User: The target is a C-type lectin domain-containing protein from Neognathae birds: MLSYSSYILIGLAALSVTCHAASNYPGIFGVPGIPGGDGPRGPPDFLAAQLYNAVANLQHQLLQVEAVLALNGKIRKVGDKIFASNGKKADFASALRTCEEFGGTLATPKNVEENKAIMDIVKQYNQYAFLGIREGEIPGQFKYINSMPLTYSNWRQHQPDGKGREKCVEMFTDGTWNDRKCNVYRLTICEF
The starting design is an 84-residue minibinder: KKKKKKDDEEEEKKIIMMMIFIRIVKKLRKMLRILAKPIKKMMKKGKGKDGKEIKELSKAVGRVELTLARLQKAMIEMMKKMKQ

Structure prediction before any mutation:
């Protein structure tokens, strides 16, 4: 029986393979699966076509992997973003730290489709969640955690209303936003 | 309280593995986009009939294929443990 440590090692080994190349394109270390094998036929045009088909096939396989992860019921994909939750409540700083430890950040809806995807996770857990948005220097002015101004918002009616006392932002189960103190506990949702 | 500790550890390990898989998926998606552009350009115009560049692109595609295969294997093994 394999332990979870073994699965972690397999995942890290896969990641390590993609990270060790020094060139613009990672080198081959005897990996079977190059289209055409050892005896590729024909001129470079044919080889380029074979590689293009291989890339398309890998993109299709990756889409299938993404679909399996989505069927887990704990992730949502929107374009290139993946939203996922660990099901745990935390204050803002702890939630952000958790997401950063996995190489992501707090879920931050940039449009209606992303807002709906995050809302679906909030509904699934029936728990409000912190967003990657903070109040800036001016009361009532909210920014992304990278300090860029908001380009999208979905405030609940009459919100934000904290006037500098509630510097964090939460999402309700209907997908609308509210300002909130950063030290309350809310569902952790990350984006990748 | 104490009797739920085993179930909580199992769930936490599953979540950690899922987060790792998501990170790998994102890296693979980015690499495939990077590779698709020069390959499509070569195929379309016949420009860059440089056997060296095609070899380098072939190496990169092979690495993506290997990584994806390992990811799929790890996901299958994780799902088998979940059904037990």
């Amino acid at each position: 029986m394999l332990s979870y440590s073994s699965y972690i090692l397999i995942g890290l080994a896969a990641l390590s393979v993609t990270c060790h190349a020094a060139s613009n394109y990672p080198g081959i270390f005897g990996v079977p699966g190059i289209p055409g094998g050892d005896g590729p036929r024909g001129p470079p045009d044919f080889l380029a076509a074979q590689l293009y088909n291989a890339v398309a096939n890998l993109q299709h396989q990756l889409l299938q992997v993404e679909a399996v992860l989505a069927l887990n019921g704990k992730i949502r994909k929107v374009g290139d973003k993946i939203f996922a939750s660990n099901g745990k409540k935390a204050d803002f700083a702890s939630a952000l730290r958790t997401c950063e430890e996995f190489g992501g950040t707090l879920a931050t809806p940039k449009n209606v489709e992303e807002n709906k995807a995050i809302m679906d996770i909030v509904k699934q857990y029936n728990q409000y969640a912190f967003l990657g948005i903070r109040e800036g220097e001016i009361p009532g002015q909210f920014k992304y955690i990278n300090s860029m101004p908001l380009t999208y918002s979905n405030w609940r009616q009459h919100q934000p209303d904290g006037k500098g006392r509630e510097k964090c932002v939460e999402m309700f189960t209907d997908g609308t936003w509210n300002d909130r103190k950063c030290n309350v506990y809310r569902l952790t949702i990350c984006e990748f | 309280k104490k009797k739920k500790k085993k179930d909580d550890e199992e769930e936490e390990k599953k979540i950690i593995m899922m987060m790792i898989f998501i990170r790998i998926v994102k890296k693979l998606r980015k690499m495939l986009r990077i590779l698709a552009k020069p390959i499509k350009k070569m195929m379309k115009k016949g420009k860059g009939k440089d056997g060296k560049e095609i070899k380098e692109l072939s190496k990169a595609v092979g690495r993506v294929e290997l990584t994806l295969a390992r990811l799929q294997k790890a996901m299958i093994e994780m799902m088998k443990k979940m059904k037990q």
How does it sit?

Model: All structures and outcomes here are computed predictions, with no assay behind them. Two binder helices flank a long target helix carrying L51, L58, L62 and L69. The first also reaches target I82, F102 and F192, and the second runs past the target's N-terminal helix. Each step mutates the template, the best design so far.

User: Binder L68, in the second helix, rests against target Q61. Tighter or looser binding after L68P?

Model: Far looser, by prediction, with no reliable placement on the target. Proline lacks the backbone NH that a helix needs, so it probably distorts this one.

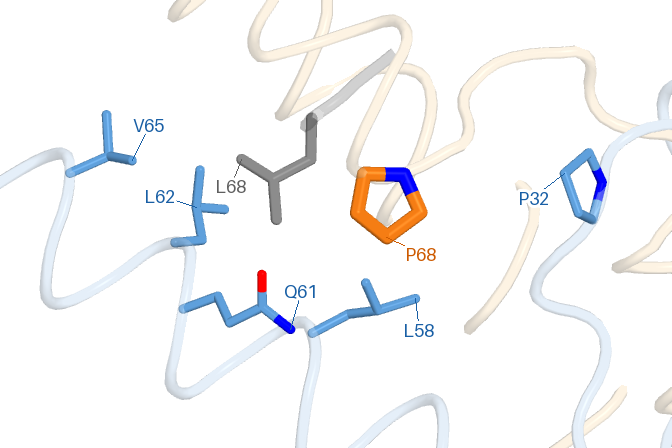
L68P laid onto the earlier pose near target Q61, L62 and V65, with the old side chain gray, the new orange and target residues blue. Throughout, dashed lines are the polar contacts of just the one model drawn; the text follows the consensus of the predictions, so the two can differ.

User: In the first helix, binder I15 touches target N86, and A36 grazes target Y52 and V55. Would I15D+A36Q bind weaker than the template, or stronger?

Model: Stronger, the predictions say, so it becomes the template. D15 keeps the N86 contact, forms a salt bridge with target K74 and hydrogen-bonds to target Y125. Q36 lies against target Y52 and V55 and hydrogen-bonds to Q59. Both plausibly satisfy polar neighbors, and either could explain the gain.

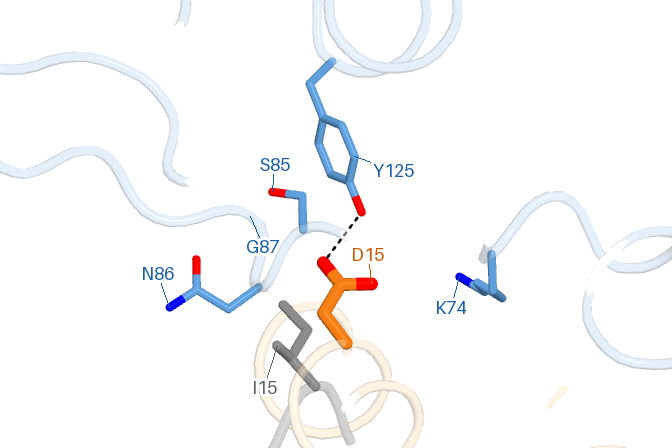
I15D beside target K74, N86 and Y125.

User: Binder R23 and K26 touch target F102 and F192 respectively, each hydrogen-bonding to that residue's backbone. Binder K59 skims target A22 and G27. Does R23L+K26L+K59M help or hurt?

Model: Neither, as modelled, and the template stays. The leucines keep the aromatic contacts, L23 adds target L15, and M59 meets target I34. Extra hydrophobic contact may just offset the lost hydrogen bonds.

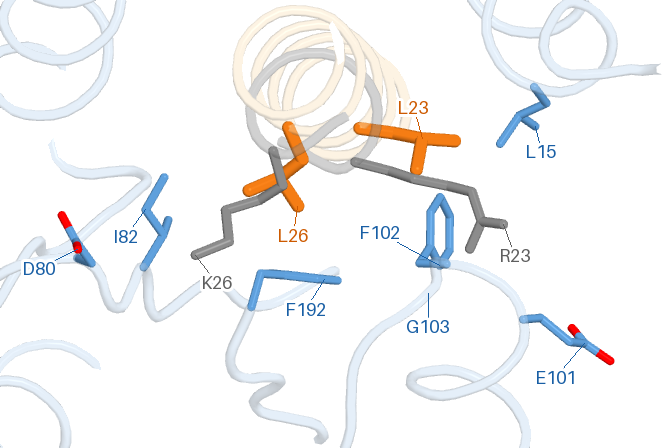
R23L and K26L near target L15, F102 and F192.

User: Binder I20 also leans on target F102. How does binding shift, if at all, with I20N?

Model: Predicted binding shifts sharply upward, and N20 is carried forward. It hardly reaches F102, but the binder repositions: its M18 gains target I75, and its S58 and V61 regain target L51. Removing the branched side chain may allow a better overall fit, though the local contacts don't explain so large a gain.

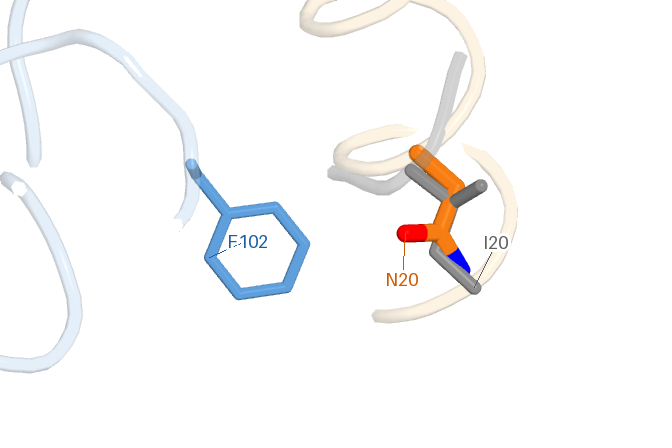
I20N beside target F102, with the old binder laid onto the new pose.

User: So binder S58, in the second helix, now touches target L51. Tighter or looser after S58D?

Model: Looser, in the prediction, so serine stays. D58 hydrogen-bonds to the backbone of target I28, but sits among target I28, F29 and L51. Stripping water from a charge in such greasy surroundings probably costs more than that bond repays.

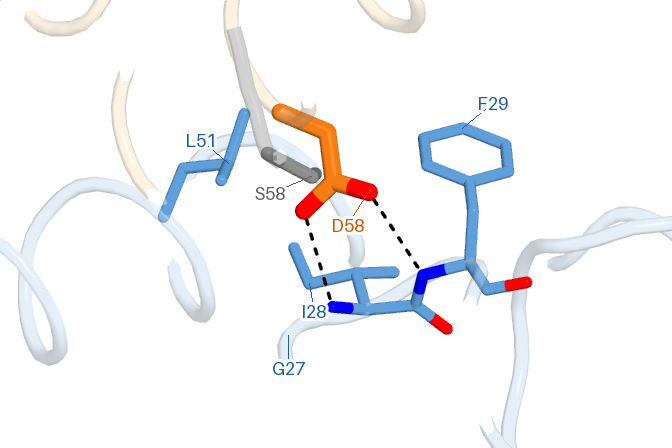
S58D among target I28, F29 and L51.

User: Binder K26 lies on target F192, Q36 engages target Y52, V55 and Q59, and E65 touches target L58. Would K26M+Q36V+E65W bind weaker or stronger?

Model: It is expected to bind more strongly, and all three enter the template. M26 keeps F192, while V36 only brushes its neighbors. W65 spreads over target A22, Y25 and L58 and hydrogen-bonds to the A22 backbone. Swapping charges for methionine and tryptophan plausibly suits these nonpolar surfaces, but this step cannot apportion the credit.

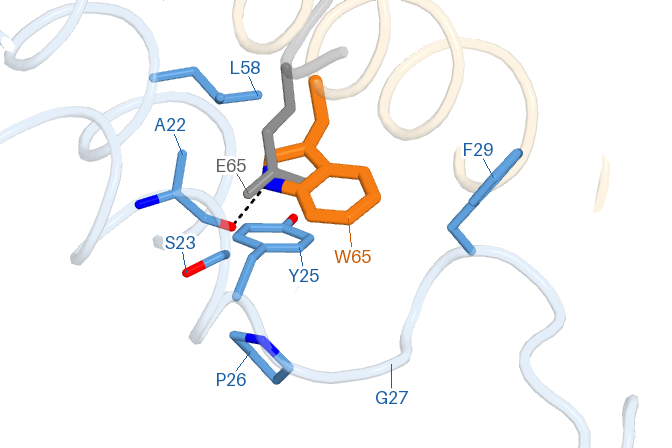
E65W near target A22, Y25 and L58.

User: Binder R29 forms a salt bridge with target E66, touches L62 and D80, and hydrogen-bonds to the D80 backbone, though target K77 is close. Binder L68 touches target Q61, and K83 touches target I8. Does R29Y+L68V+K83R help or hurt?

Model: It hurts predicted binding badly and is dropped. Y29 keeps L62 and hydrogen-bonds to target E66 and the L63 backbone, but loses the salt bridge and D80. V68 moves to target L58 and L62, and R83 adds target L9. Losing a positive charge between two acids is a likely cause, although valine's weak helix preference could contribute.

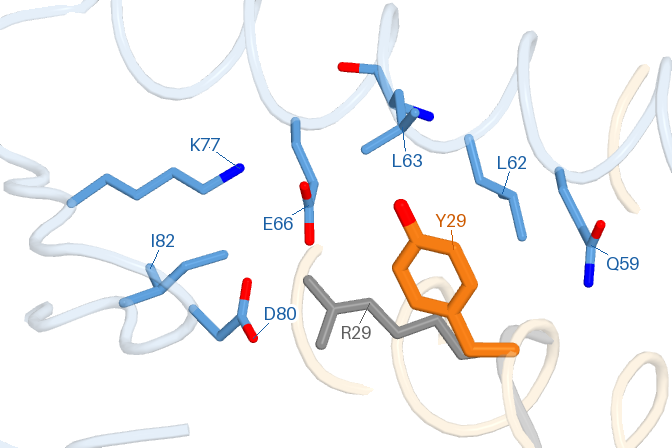
R29Y among target L62, L63, E66 and D80.

User: Binder V36 only brushes target Y52, V55 and Q59. How does binding shift with V36Q?

Model: It doesn't appreciably, as computed, so valine stays. Glutamine restores the closer contacts and the Q59 hydrogen bond, while binder W65 loses its bond to target A22. This suggests the template's latest gain comes from K26M, E65W or both.

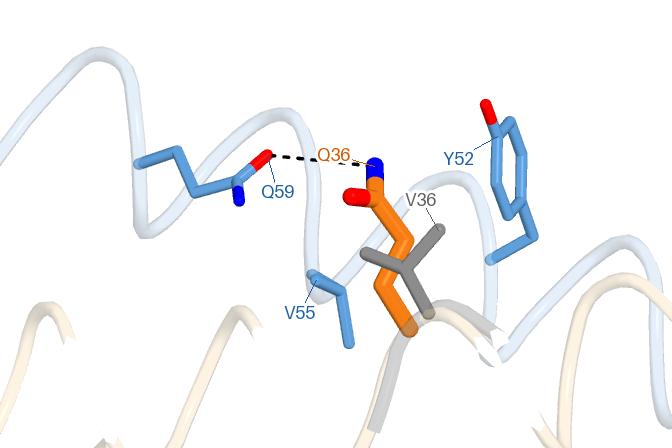
V36Q beside target Y52, V55 and Q59.

User: Binder M18 touches target L69, N72 and I75, V25 touches target L62 and E66, and Q72 touches target V65 and hydrogen-bonds to T18. Tighter or looser after M18A+V25I+Q72K?

Model: Neither, really, by prediction, so none is kept. A18 touches only target K74, and I25 adds target V65. K72 hydrogen-bonds to target Q61 and the T18 backbone and reaches C19. Gains and losses may cancel.

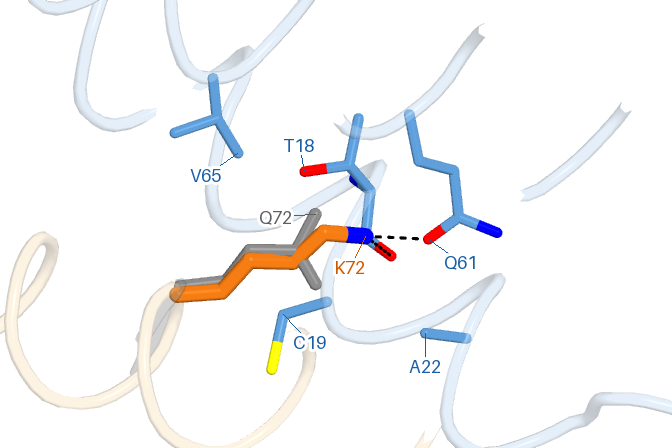
Q72K near target T18, C19, Q61 and V65.

User: Binder E12 rests on target K88, I16 skims target N86, K88 and F102, and K55 has no lasting contact. Would E12D+I16T+K55E bind weaker or stronger?

Model: Probably neither; the predictions are roughly equal and the template stands. D12 and T16 only graze the region around target N86, and E55 finds no partner. These positions seem peripheral.

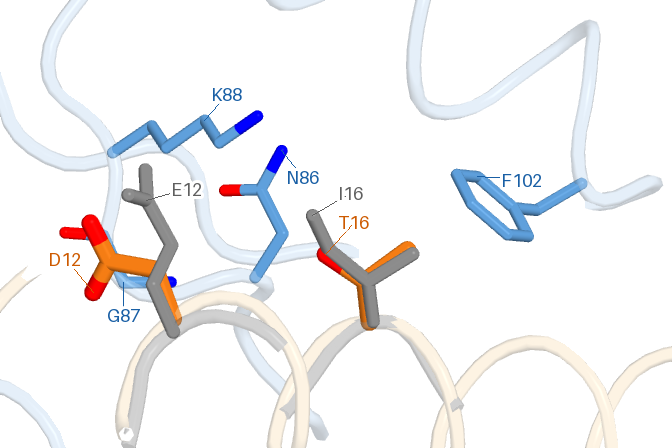
E12D and I16T near target N86, K88 and F102.

User: Binder M18 still lies on target L69, N72 and I75, and R23 on target F102. Does M18A+R23M help or hurt?

Model: Neither, as modelled, and the template is unchanged. A18 again touches only target K74, and M23 keeps F102. With two variants tolerating alanine, M18 looks less important than its contacts suggest.

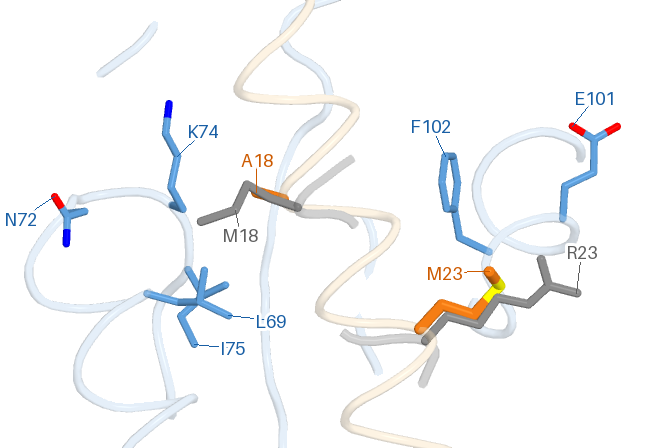
M18A and R23M near target L69, K74, I75 and F102.

User: Binder I22 nestles against target I75, I82 and F192. How does binding shift with I22K?

Model: It shifts steeply downward in the prediction, so isoleucine stays. K22 touches target I75 and A84 and hydrogen-bonds to the K74 backbone, but leaves I82 and F192. A charged side chain is probably a poor filler for this hydrophobic pocket.

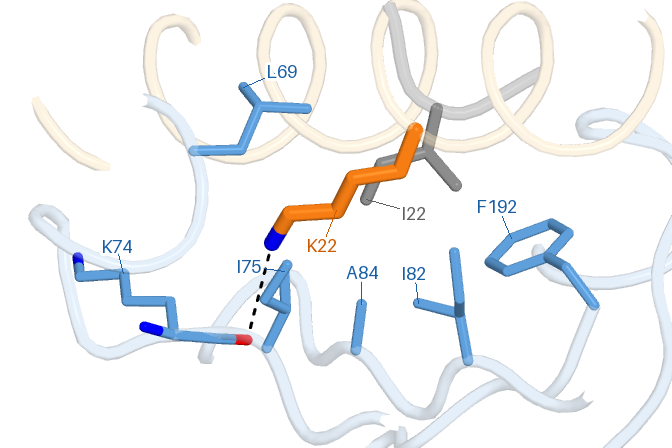
I22K among target K74, I75, I82, A84 and F192.

User: Binder V25 touches target L62 and E66, and M26 touches target F192. Tighter or looser after V25I+M26K?

Model: Much looser, by prediction, and both are dropped. I25 contacts target L62, V65 and L69, while K26 keeps F192 and hydrogen-bonds to the target D80 backbone. V25I appears earlier in a neutral combination, so suspicion falls on the charge beside F192. Still, earlier templates carry K26, and neither mutation is tested alone.

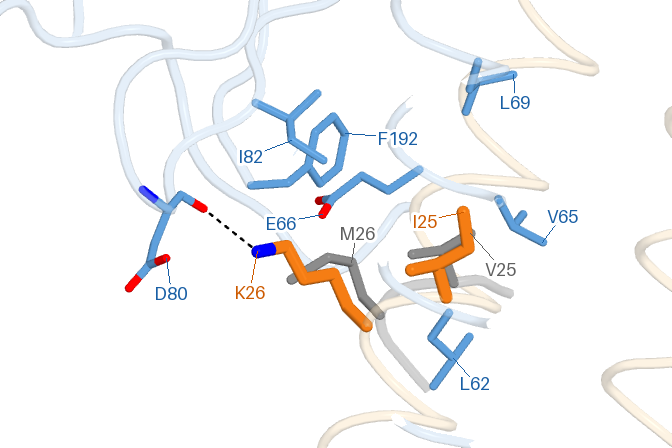
V25I and M26K near target L62, L69, D80 and F192.

User: In the second helix, binder I54 touches target L47, L57 grazes target L51, and I76 touches target L15. Would I54L+L57R+I76R bind weaker or stronger?

Model: Binding is expected to be about equal, so the template holds. L54 moves to target A48, R57 still only grazes L51, and R76 touches target L15 and C19. Arginine's long stem may supply the nonpolar contact while its tip stays in water.

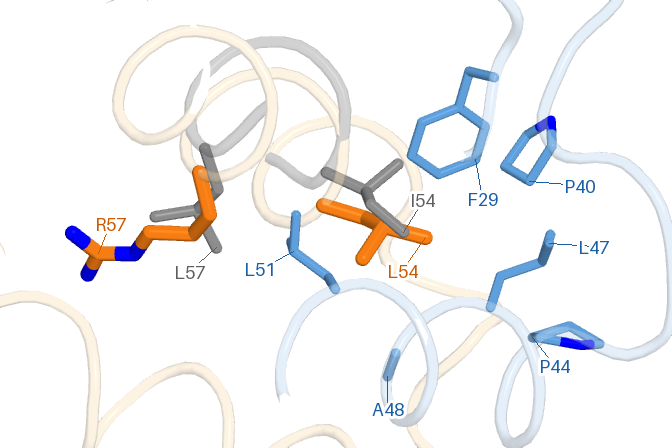
I54L and L57R near target L47, A48 and L51.

User: Binder K1, at the chain's tip, makes no stable target contact. Does K1G help or hurt?

Model: Neither, as computed, and it isn't kept. G1 also stays clear of the target, which likely explains the indifference.

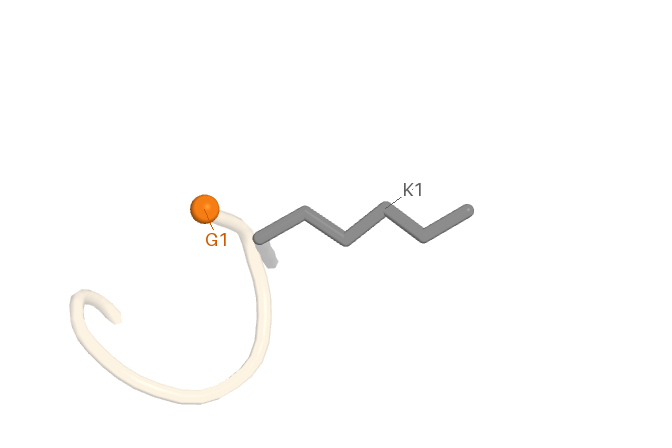
K1G, with no target residue close enough to draw.

User: Which design is best overall, and what does this target want?

Model: The best carries I15D+I20N+K26M+A36V+E65W relative to the start. It is predicted to bind far better, with a confidently modelled interface: KKKKKKDDEEEEKKDIMMMNFIRIVMKLRKMLRILVKPIKKMMKKGKGKDGKEIKELSKAVGRVWLTLARLQKAMIEMMKKMKQ

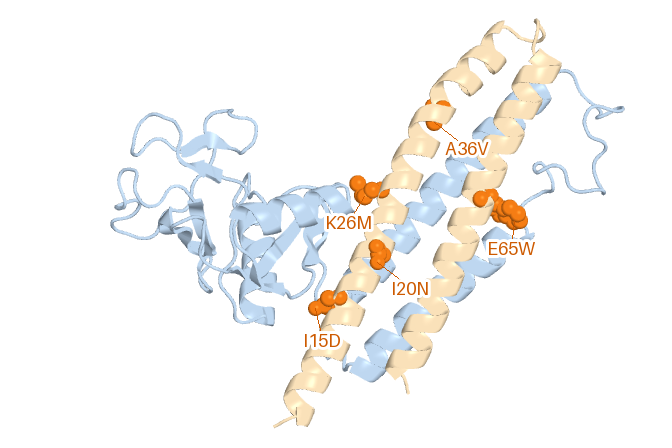
The final complex, target pale blue and binder pale orange, with side chains that differ from the start as orange spheres.

The predictions favor two intact helices, with hydrophobic binder residues such as L32, I39 and M75 lining the target's long helix. Single mutations give the clearest guidance: hydrophobic isoleucine at binder 22 for target I75, I82 and F192, asparagine over isoleucine at 20, and small, uncharged serine at 58.

Combined mutations suggest, less certainly, aspartate at binder 15 for target K74 and Y125, methionine at 26 on target F192, arginine at 29 between target E66 and D80, and tryptophan at 65 against target Y25 and L58. Binder positions 1, 12, 16, 18, 23, 36, 54, 55, 57 and 76 appear tolerant of the changes tried.

The predictions disfavor proline at binder 68, lysine at 22, aspartate at 58 and probably lysine at 26. A new hydrogen bond does not appear to repay putting a charge against this target's hydrophobic patches.